# Reading an antibody interface on a DUF3892 domain-containing protein

The target is a DUF3892 domain-containing protein from Enterobacteriaceae, possibly one domain of it.

Target sequence: MSTYYVYAVHYDSTHSHIEQLKVAQNGCSFIYWSRQEVVNRIYRRTDEFITAVATGNGNYERGALVIIDPVDGIYYLKTVADWTTRDNLGSLPEY

Starting antibody Fv, each chain numbered sequentially from its first residue: VH: EVQLQQSGPELVKPGASVKMSCKASGYTFTDYYIHWVKQKPGQGLEWIGYIDPEDGSTKYNEKFKGKATLTSDKSSSTAYMELSSLTSEDSAVYYCARGSLFEYWGQGTLVTVSA VL: DIVMTQSPATLSVTPGDRVSLSCRASQSVDLYLHWYRQKSHESPRLLIKYAMLLHSGIPSRFSGSGSGSDFTLSINSVEPEDVGVYYCQNDDPDLATFGSGTKLEIK

Modelled complex:
């Protein structure tokens, strides 16, 4: 199982759903994955995703585990601390 | 609404086989694993395995390899489990469940193996 | 293989009591630990996800805590409808494992 850090997210035009995530393994180039690709990787437990919290000066620290949360038969992307009925990865930068 | 409807109770003899069904509705059948869980009367839950309805791939608890066979049919949105070479140890309720969190469960199929 | 050990095996309580149910994993399962309740003659029902997240429709008197190998489910004021068997579960895709169960009953 590989660990990816989530640096930023891209929401749809209504800001209701994440469409794409900016991710990287530690020390690697950024990859831009669709929401569904990330959901599938979490669901299959092939990878884990952790938010990257900016500490300033271009540095980051480990944030929260990204999970899939079933609501009315649909998986949403959340962190463990989130309690919403839609995608919410905290205060990650948006692009 | 997501539902998993399981087949009715089975009374079977030792040495026989039984095949039970789990019909899914309310979602896209091929998007989610179907897990199977055993519960002997008055006892705890024991994971049997899962099937991926998309490609038919399976994963089994080692304890149930050779005992349980998992299949599915995309056209009917139905998962199946067959139990072979039945003994009294196989008398149990068998559940199907959907998803990584077992967020939806069937009502269970009672199997009674009686000499 | 991961062994999930629950204690106590049986807990007899009075309605209104505050209770805690323990689940211990033989090795770290991180936050991949979920709790279910099974009432008599019913299918299990998901209560708590990822050690601490309350599933939709579950009363707020239920809560979960812990990470790694030691986990707790708490009910801050037990109601008669809470009787049943509580299972913790690790959702490893290679081998899902249920705990031994804690039976909660009313005195």
């Amino acid at each position: 199982m590989s660990t990816y850090y989530v640096y930023a997210v891209h929401y749809d035009s209504t800001h209701s759903h994440i469409e794409q995530l900016k991710v990287a393994q530690n020390g690697c180039s950024f990859i831009y994955w669709s929401r569904q690709e990330v959901v599938n990787r979490i669901y299959r437990r092939t990878d884990e995703f952790i938010t990257a919290v900016a500490t300033g000066n271009g540095n980051y620290e480990r944030g929260a585990l990204v999970i899939i949360d079933p609501v009315d038969g649909i998986y949403y992307l959340k962190t463990v601390a989130d309690w919403t009925t839609r995608d919410n990865l905290g205060s990650l930068p948006e692009y | 609404e997501v539902q998993l409807q399981q087949s009715g109770p089975e009374l079977v003899k030792p040495g026989a086989s039984v095949k039970m069904s789990c019909k899914a509705s309310g979602y896209t059948f091929t998007d989610y694993y179907i897990h199977w869980v055993k519960q002997k009367p008055g006892q705890g839950l024991e994971w049997i395995g899962y099937i991926d309805p998309e490609d038919g791939s399976t994963k089994y608890n080692e304890k149930f390899k050779g005992k349980a066979t998992l299949t599915s049919d995309k056209s009917s949105s139905t998962a199946y489990m067959e139990l072979s070479s039945l003994t009294s140890e196989d008398s149990a309720v068998y559940y199907c469940a959907r998803g990584s969190l077992f967020e939806y469960w069937g009502q269970g199929t009672l199997v009674t193996v009686s000499a | 293989d991961i062994v999930m050990t629950q204690s106590p095996a049986t807990l007899s309580v009075t309605p209104g009591d505050r209770v805690s149910l323990s689940c211990r994993a033989s090795q770290s399962v991180d936050l991949y630990l979920h709790w279910y309740r099974q009432k008599s003659h019913e299918s299990p029902r998901l209560l708590i996800k990822y050690a601490m997240l309350l599933h939709s429709g579950i009363p707020s008197r239920f809560s979960g805590s812990g990470s790694g190998s030691d986990f707790t489910l708490s009910i801050n004021s037990v109601e008669p409808e809470d009787v049943g068997v509580y299972y913790c579960q690790n959702d490893d895709p290679d081998l899902a494992t249920f705990g031994s169960g804690t039976k909660l009953e009313i005195k």

Nobody has made or tested any of these antibodies: every structure and every effect on binding described here is a computed prediction.

## CDR-H1 and CDR-L2

Does combining the heavy-chain change Y32E with the light-chain change L53M favour binding or disfavour it? The prediction is that it favours it, so this variant becomes the parent. In CDR-H1, heavy-chain Tyr32 hydrogen-bonds through its side chain to the backbone of target Gly73 and packs against target Tyr75. Glu32 keeps the packing on Tyr75 and hydrogen-bonds to target Tyr43 and Tyr75 instead. In CDR-L2, light-chain Leu53 lies against target Val80 and Trp83, while Met53 rests on Ile67 and Val80. A polar side chain between two tyrosines is a plausible source of the gain, but the two changes arrive together and the credit can't be divided.

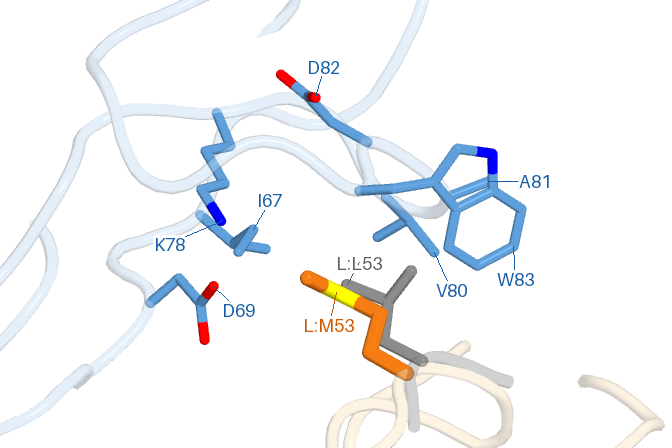
Light-chain L53M, with the old side chain in gray, the new one in orange and target residues including Ile67, Val80 and Trp83 in blue. Each close-up shows one of several predicted models, with close polar atoms joined by dashes; a bond that most other predictions lack is treated as absent in the text.

Would the light-chain Y50D variant bind the target weaker than the parent, or stronger? Much weaker, the model predicts, and the parent stands. Tyr50, also in CDR-L2, packs on target Ile67. With Asp50 the model gives no placement worth trusting, so there are no new contacts to read. The likely reason is that a small, charged side chain is a poor replacement for an aromatic ring against isoleucine.

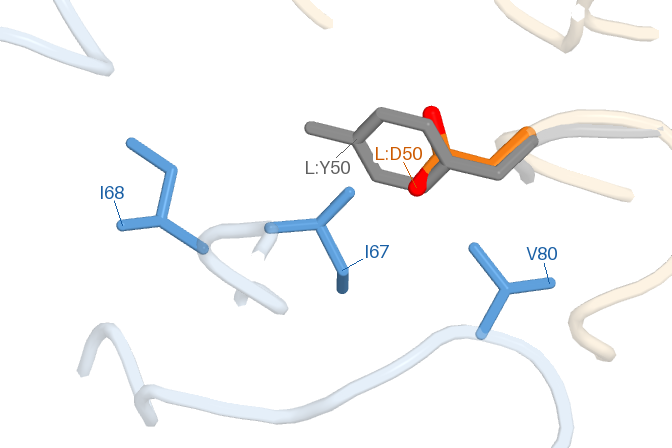
Light-chain Y50D, laid onto the earlier design's pose, with target Ile67, Ile68 and Val80.

## CDR-H1 and CDR-H3

What is the net effect on binding when the parent is altered to give the heavy-chain Y33E and Y104V variant? A large net loss is predicted, and neither change is kept. Tyr33 in CDR-H1 packs on target Tyr43, hydrogen-bonds to it through its own backbone, and reaches target Arg44 with a further hydrogen bond. Tyr104 in CDR-H3 makes only marginal contact with Gly73. The variant has no reliable modelled pose, so what replaces these contacts is unknown. Losing the aromatic ring at position 33 may matter most, since Tyr104 had less to lose, but the pair was never separated.

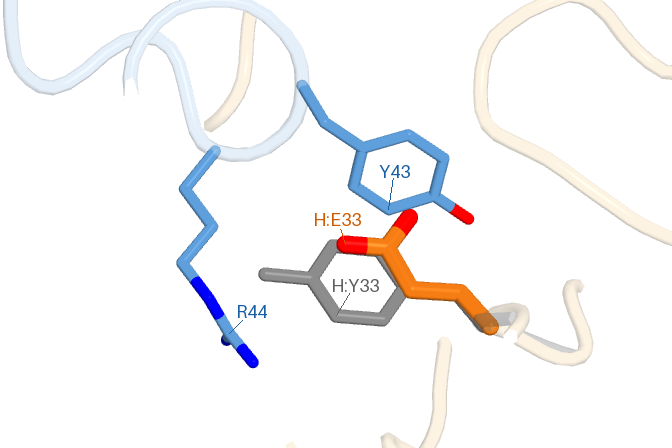
Heavy-chain Y33E, laid onto the earlier design's pose, with target Tyr43 and Arg44.

Determine whether the heavy-chain S100F variant retains, exceeds, or falls short of the binding of the parent. It is predicted to exceed it, and Phe100 is carried forward. Ser100, in CDR-H3, touches target Tyr43 and Tyr75 and hydrogen-bonds to Tyr75 through its backbone. Phe100 keeps all of that, spreads onto Ile42, Arg45 and Ile68, and adds a backbone hydrogen bond to Arg45. A salt bridge between heavy-chain Asp52 and target Arg44 disappears, yet the prediction still improves. The simplest inference is that a large, nonpolar ring covers this mixed aromatic and aliphatic surface far better than serine can.

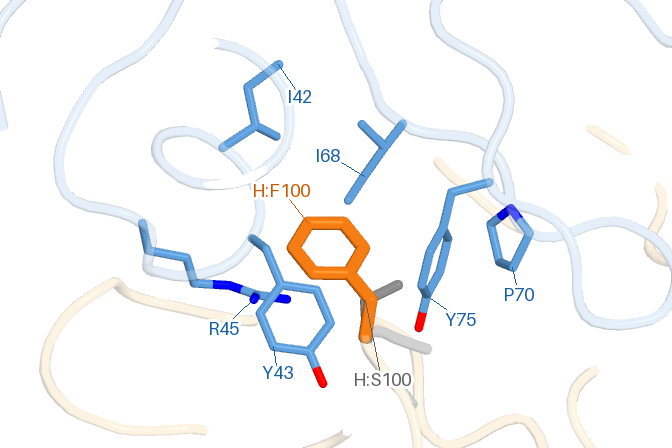
Heavy-chain S100F, with target Ile42, Tyr43, Arg45, Ile68, Pro70 and Tyr75.

Does pairing the heavy-chain changes L101I and E103L favour binding or disfavour it? It is expected to disfavour it, so the parent is unchanged. Both residues are in CDR-H3 and both pack on target Pro70. Ile101 keeps that contact, whereas Leu103 hardly reaches the proline. Nearby, Phe100 loses its packing on Ile42 and its backbone hydrogen bonds to Arg45 and Tyr75. The weaker result may reflect this disturbance of the loop, though the contacts don't show which change causes it.

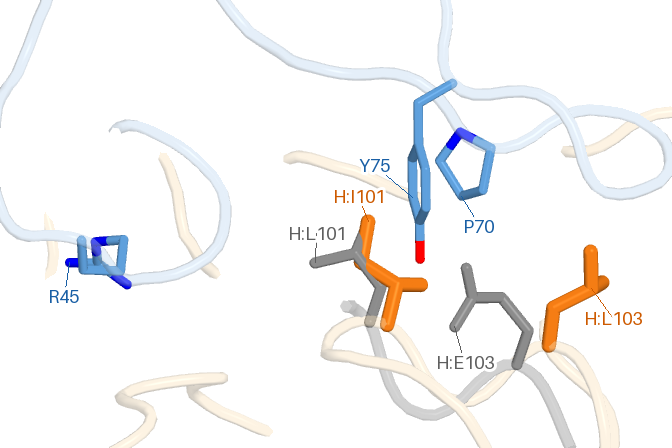
Heavy-chain L101I and E103L, with target Arg45, Pro70 and Tyr75.

Would the heavy-chain F100T variant bind the target weaker than the parent, or stronger? Weaker, by prediction, and Phe100 stays. Of the ring's broad contact with Ile42, Tyr43, Arg45, Ile68 and Tyr75, Thr100 keeps only the packing on Tyr43, and both backbone hydrogen bonds go. On the light chain, Tyr50 also loses its hydrogen bond to the backbone of Ile68. Threonine is probably just too small to cover the same surface.

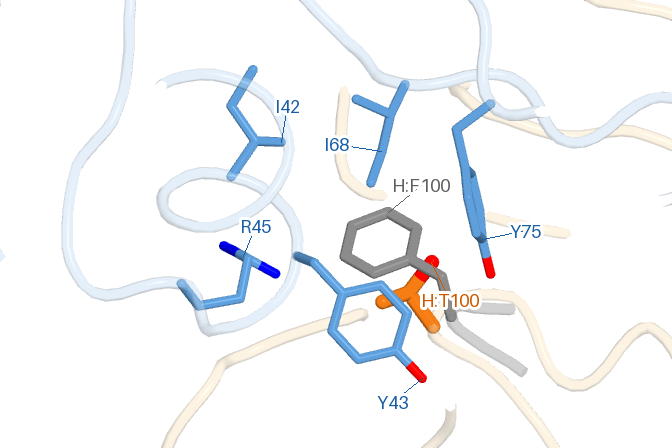
Heavy-chain F100T, with target Ile42, Tyr43, Arg45, Ile68 and Tyr75.

What is the net effect on binding when the parent is altered to give the heavy-chain E32I variant? A large net loss, according to the model, so Glu32 remains. Ile32 still packs on target Tyr43 and Tyr75, just as Glu32 does, but the hydrogen bonds to both tyrosines are gone. Asp52 regains its salt bridge with Arg44 and Glu103 gains a hydrogen bond to Tyr75, while Phe100 loses its packing on Ile42 and its backbone hydrogen bonds. Since isoleucine's side chain can't hydrogen-bond, the lost polar contacts are the likeliest explanation.

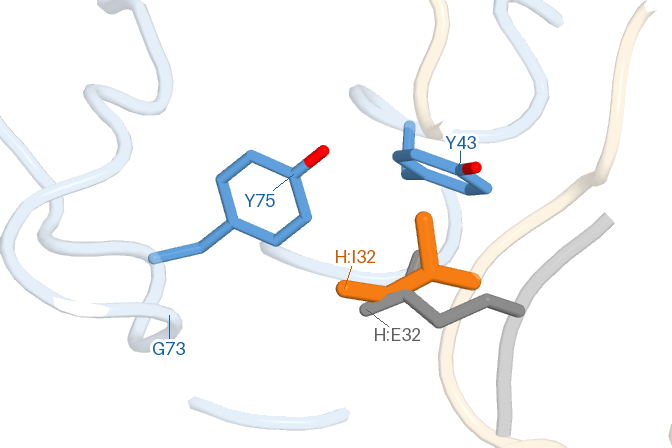
Heavy-chain E32I, with target Tyr43, Gly73 and Tyr75.

## CDR-H3 beside the light chain

Determine whether the variant joining heavy-chain F100W to light-chain Y50S retains, exceeds, or falls short of the binding of the parent. It is predicted to fall far short, and both changes are dropped. Phe100 holds its wide patch from Ile42 to Tyr75, and Tyr50 packs on Ile67 and Val80 while hydrogen-bonding to the backbone of Ile68. No dependable pose exists for the variant. Serine is much smaller than tyrosine and gives up its ring, which may explain part of the loss. Whether tryptophan is too bulky at position 100 can't be told from this pair.

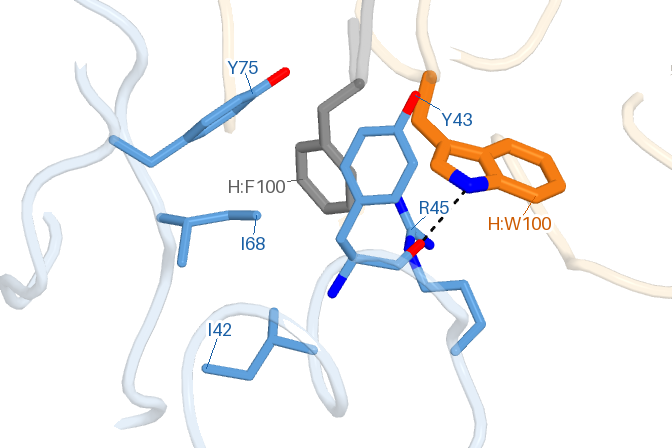
Heavy-chain F100W, with target Ile42, Tyr43, Arg45, Ile68 and Tyr75.

Does the light-chain pair L31I and A96W favour binding or disfavour it? It favours it, the model predicts, and the variant becomes the new parent. In CDR-L1, Ile31 packs on target Val80 just as Leu31 does. In CDR-L3, Ala96 has no lasting contact with the target, while Trp96 packs on Arg45. Met53 shifts from Ile67 to Trp83, and light-chain Tyr32 loses a hydrogen bond to target Glu48. The new aromatic contact with Arg45 is a reasonable explanation, though the two changes were not tried apart.

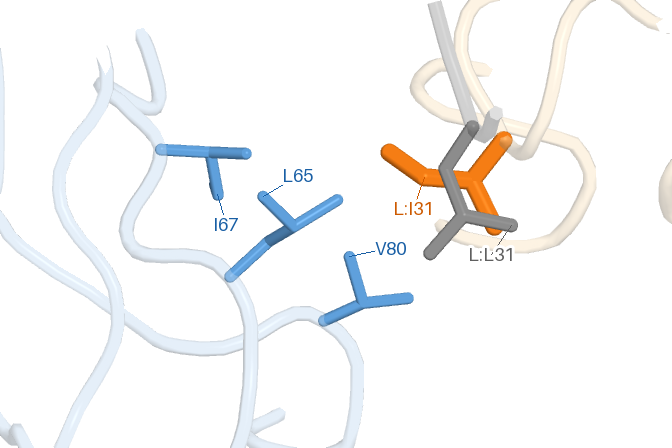
Light-chain L31I, with target Leu65, Ile67 and Val80.

Would the heavy-chain F100T variant, now built on this newer parent, bind the target weaker than the parent, or stronger? Weaker again, by prediction, so Phe100 is retained. Thr100 once more keeps only Tyr43, giving up Ile42, Arg45, Ile68 and Tyr75 along with the backbone hydrogen bond to Tyr75. Light-chain Asp91 also stops packing on Arg45. The same inference holds in both settings: threonine offers too little surface here.

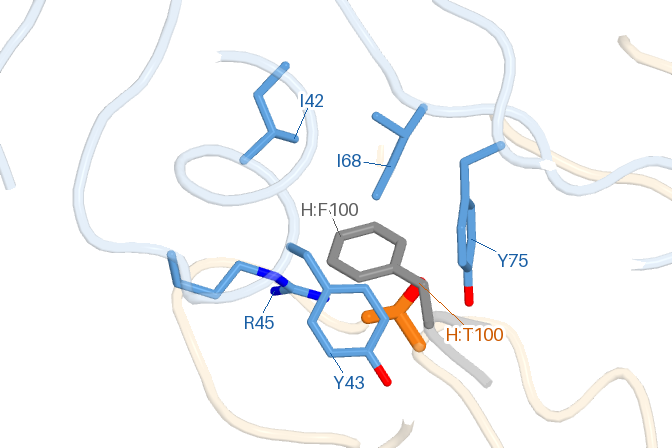
Heavy-chain F100T in the newer parent, with target Ile42, Tyr43, Arg45, Ile68 and Tyr75.

What is the net effect on binding when the parent is altered to give the heavy-chain E32P and F100R variant? A net loss is predicted, and the parent holds. Pro32 packs on Tyr43 and Arg44 but makes neither of Glu32's hydrogen bonds. Arg100 still touches Tyr43, Arg45 and Ile68 and keeps its backbone hydrogen bond to Tyr75, but it places a positive charge close to target Arg45. Asp52 and Glu103 gain polar contacts that evidently don't compensate. Repulsion between like charges may contribute, as may the missing hydrogen bonds; the two can't be weighed separately.

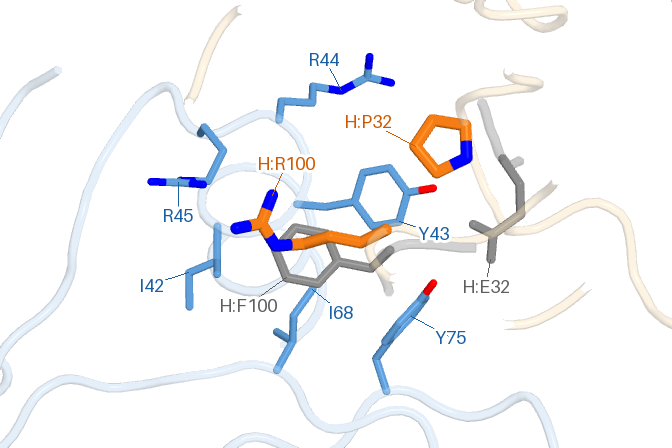
Heavy-chain E32P and F100R, with target Ile42, Tyr43, Arg44, Arg45, Ile68 and Tyr75.

## Light-chain framework, CDR-L2 and CDR-L3

Determine whether the light-chain K49R and D91W variant retains, exceeds, or falls short of the binding of the parent. It falls far short in the prediction, and neither change is adopted. Lys49, a framework residue, forms a salt bridge with target Asp69, hydrogen-bonds to the backbone of Pro70 and packs on that proline. Arg49 keeps only the salt bridge. Asp91, in CDR-L3, has a salt bridge, a backbone hydrogen bond and packing, all with Arg45; Trp91 keeps only the packing. Losing the negative charge opposite Arg45 is a likely contributor, but the effect belongs to the pair.

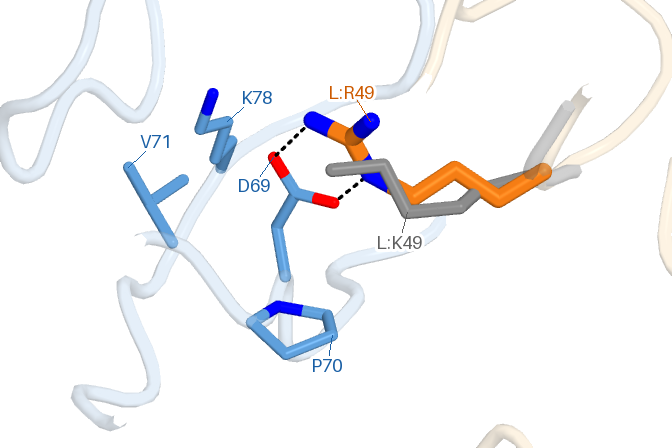
Light-chain K49R, with target Asp69, Pro70, Val71 and Lys78.

Does the light-chain combination S56Y and D91R favour binding or disfavour it? It is predicted to disfavour it, and the parent continues. Ser56, in CDR-L2, just grazes Val71 and Asp72, and Tyr56 packs on Val71. Arg91 hydrogen-bonds to the backbone of Tyr43 and still packs on Arg45, but attraction there has turned into a clash of like charges. Trp96 and Phe100 both lose their packing on Arg45. The reversed charge at position 91 is the probable problem, since Tyr56 adds contact, though the changes were not isolated.

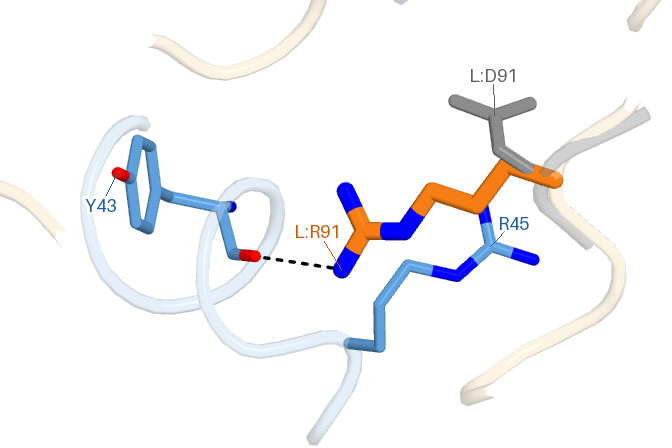
Light-chain D91R, with target Tyr43 and Arg45.

## CDR-L1, CDR-L2 and the neighbouring loops

Would the light-chain I31S and Y50W variant bind the target weaker than the parent, or stronger? Weaker, the model expects, so both original residues stay. Ser31 loses the packing on Val80. Trp50 packs more widely, on Ile67, Ile68 and Val80, but lacks Tyr50's hydrogen bond to the backbone of Ile68. Small, polar serine is a poor match for valine, which may account for some of the loss; the share due to tryptophan is unclear.

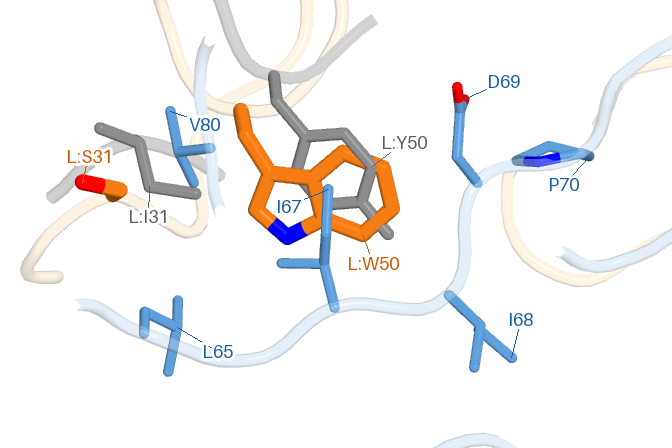
Light-chain I31S and Y50W, with target residues including Ile67, Ile68 and Val80.

What is the net effect on binding when the parent is altered to give the variant with heavy-chain G99Y and light-chain K49Y? A net loss, by prediction, and the parent is kept. Gly99, in CDR-H3, has only marginal contact with Tyr43 and Tyr75. Tyr99 packs on Tyr43 and hydrogen-bonds to it, but Phe100 loses Ile42 and Arg45. Tyr49 hydrogen-bonds to Asp69 and packs on it, without the salt bridge or the contacts to Pro70. Replacing a positive charge with a neutral side chain beside Asp69 probably costs something, but the disturbed heavy-chain loop could matter as much.

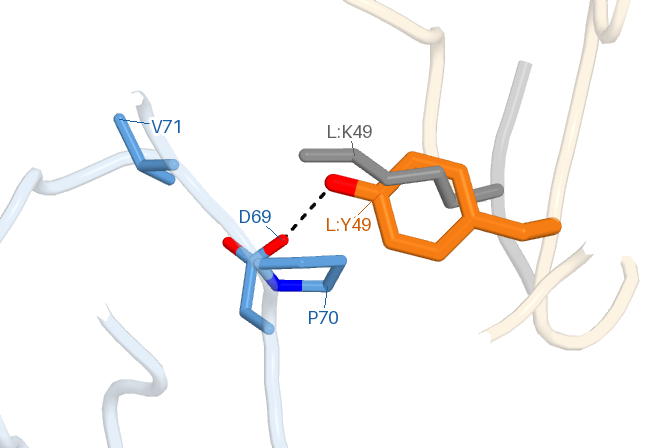
Light-chain K49Y, with target Asp69, Pro70 and Val71.

Determine whether the light-chain Y50R and M52F variant retains, exceeds, or falls short of the binding of the parent. The prediction has it falling short, and the parent is unaltered. Arg50 still packs on Ile67 but loses the hydrogen bond to the backbone of Ile68. Phe52 packs on Val80 and Trp83 exactly as Met52 does, and Met53 even gains Ile67. The lost hydrogen bond is the one visible deficit, so position 50 is the likelier culprit, without proof.

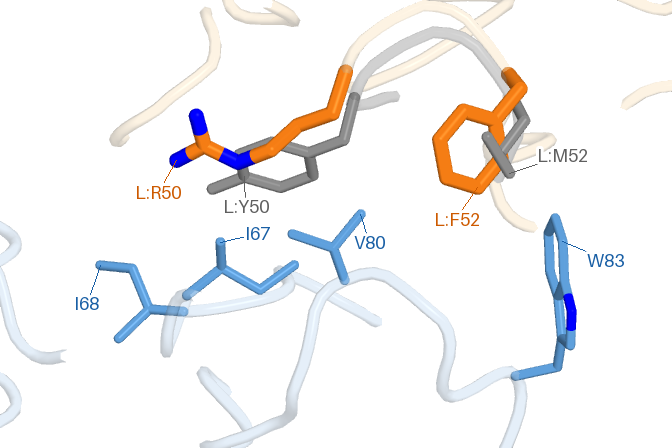
Light-chain Y50R and M52F, with target Ile67, Ile68, Val80 and Trp83.

Does joining heavy-chain Y104S to light-chain W96D favour binding or disfavour it? It disfavours it, the model predicts, and the parent is left as it was. Tyr104's slight contact with Gly73 vanishes with Ser104. Asp96 trades Trp96's packing on Arg45 for a salt bridge, and Asp91 no longer packs on that arginine. Glu103 gains a hydrogen bond to Tyr75. The contacts don't settle the matter; one possibility is that Asp91 already supplies the charge Arg45 needs, making the lost aromatic surface the greater cost.

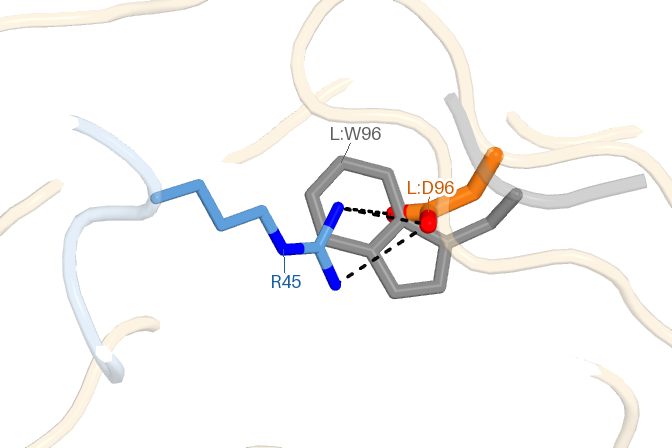
Light-chain W96D, with target Arg45.

## The whole interface

The best design overall is the parent that carries heavy-chain Y32E and S100F with light-chain L31I, L53M and A96W. It is predicted to bind far better than the starting antibody.

Final design: VH: EVQLQQSGPELVKPGASVKMSCKASGYTFTDEYIHWVKQKPGQGLEWIGYIDPEDGSTKYNEKFKGKATLTSDKSSSTAYMELSSLTSEDSAVYYCARGFLFEYWGQGTLVTVSA VL: DIVMTQSPATLSVTPGDRVSLSCRASQSVDIYLHWYRQKSHESPRLLIKYAMMLHSGIPSRFSGSGSGSDFTLSINSVEPEDVGVYYCQNDDPDLWTFGSGTKLEIK

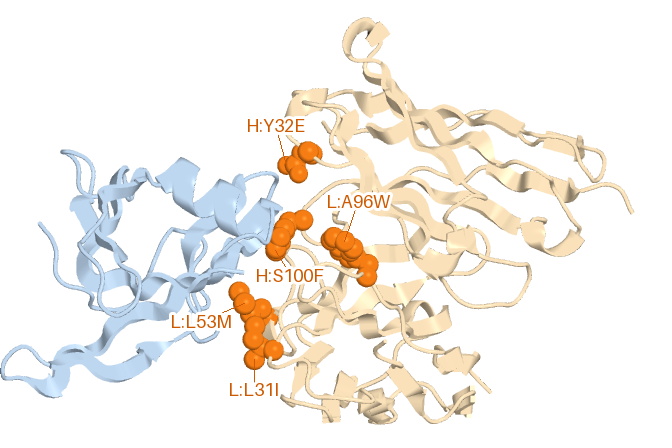
The whole final complex, target in pale blue and binder in pale orange, with the side chains that differ from the start as orange spheres.

## What this target wants from a binder

The predictions favor a large, nonpolar ring at heavy-chain 100, over target Ile42, Tyr43, Arg45, Ile68 and Tyr75. Phenylalanine beats serine and threonine there in changes made alone; arginine and tryptophan also did poorly, but only in company. At heavy-chain 32, a side chain that hydrogen-bonds to Tyr43 and Tyr75 is favored. Isoleucine shows that packing alone is not enough. Heavy-chain Tyr33 is best left in place, though its change was tested only alongside another.

On the light chain, position 50 calls for tyrosine, which combines packing on Ile67 with a hydrogen bond to the backbone of Ile68. Aspartate alone is heavily penalized, and serine, tryptophan and arginine all appear in weaker pairs. Around Val80 and Trp83, nonpolar side chains at positions 31, 52 and 53 fit the surface. Lys49 suits Asp69 and Pro70, and Asp91 suits Arg45, with Trp96 adding aromatic packing on the same arginine; the evidence for all three comes from paired changes.

What to avoid follows from this: small side chains at heavy-chain 100, acidic ones at light-chain 50, and probably positive charge facing Arg45. A new contact is also no guarantee of a gain, because several weaker variants acquire hydrogen bonds or salt bridges while losing established contacts elsewhere.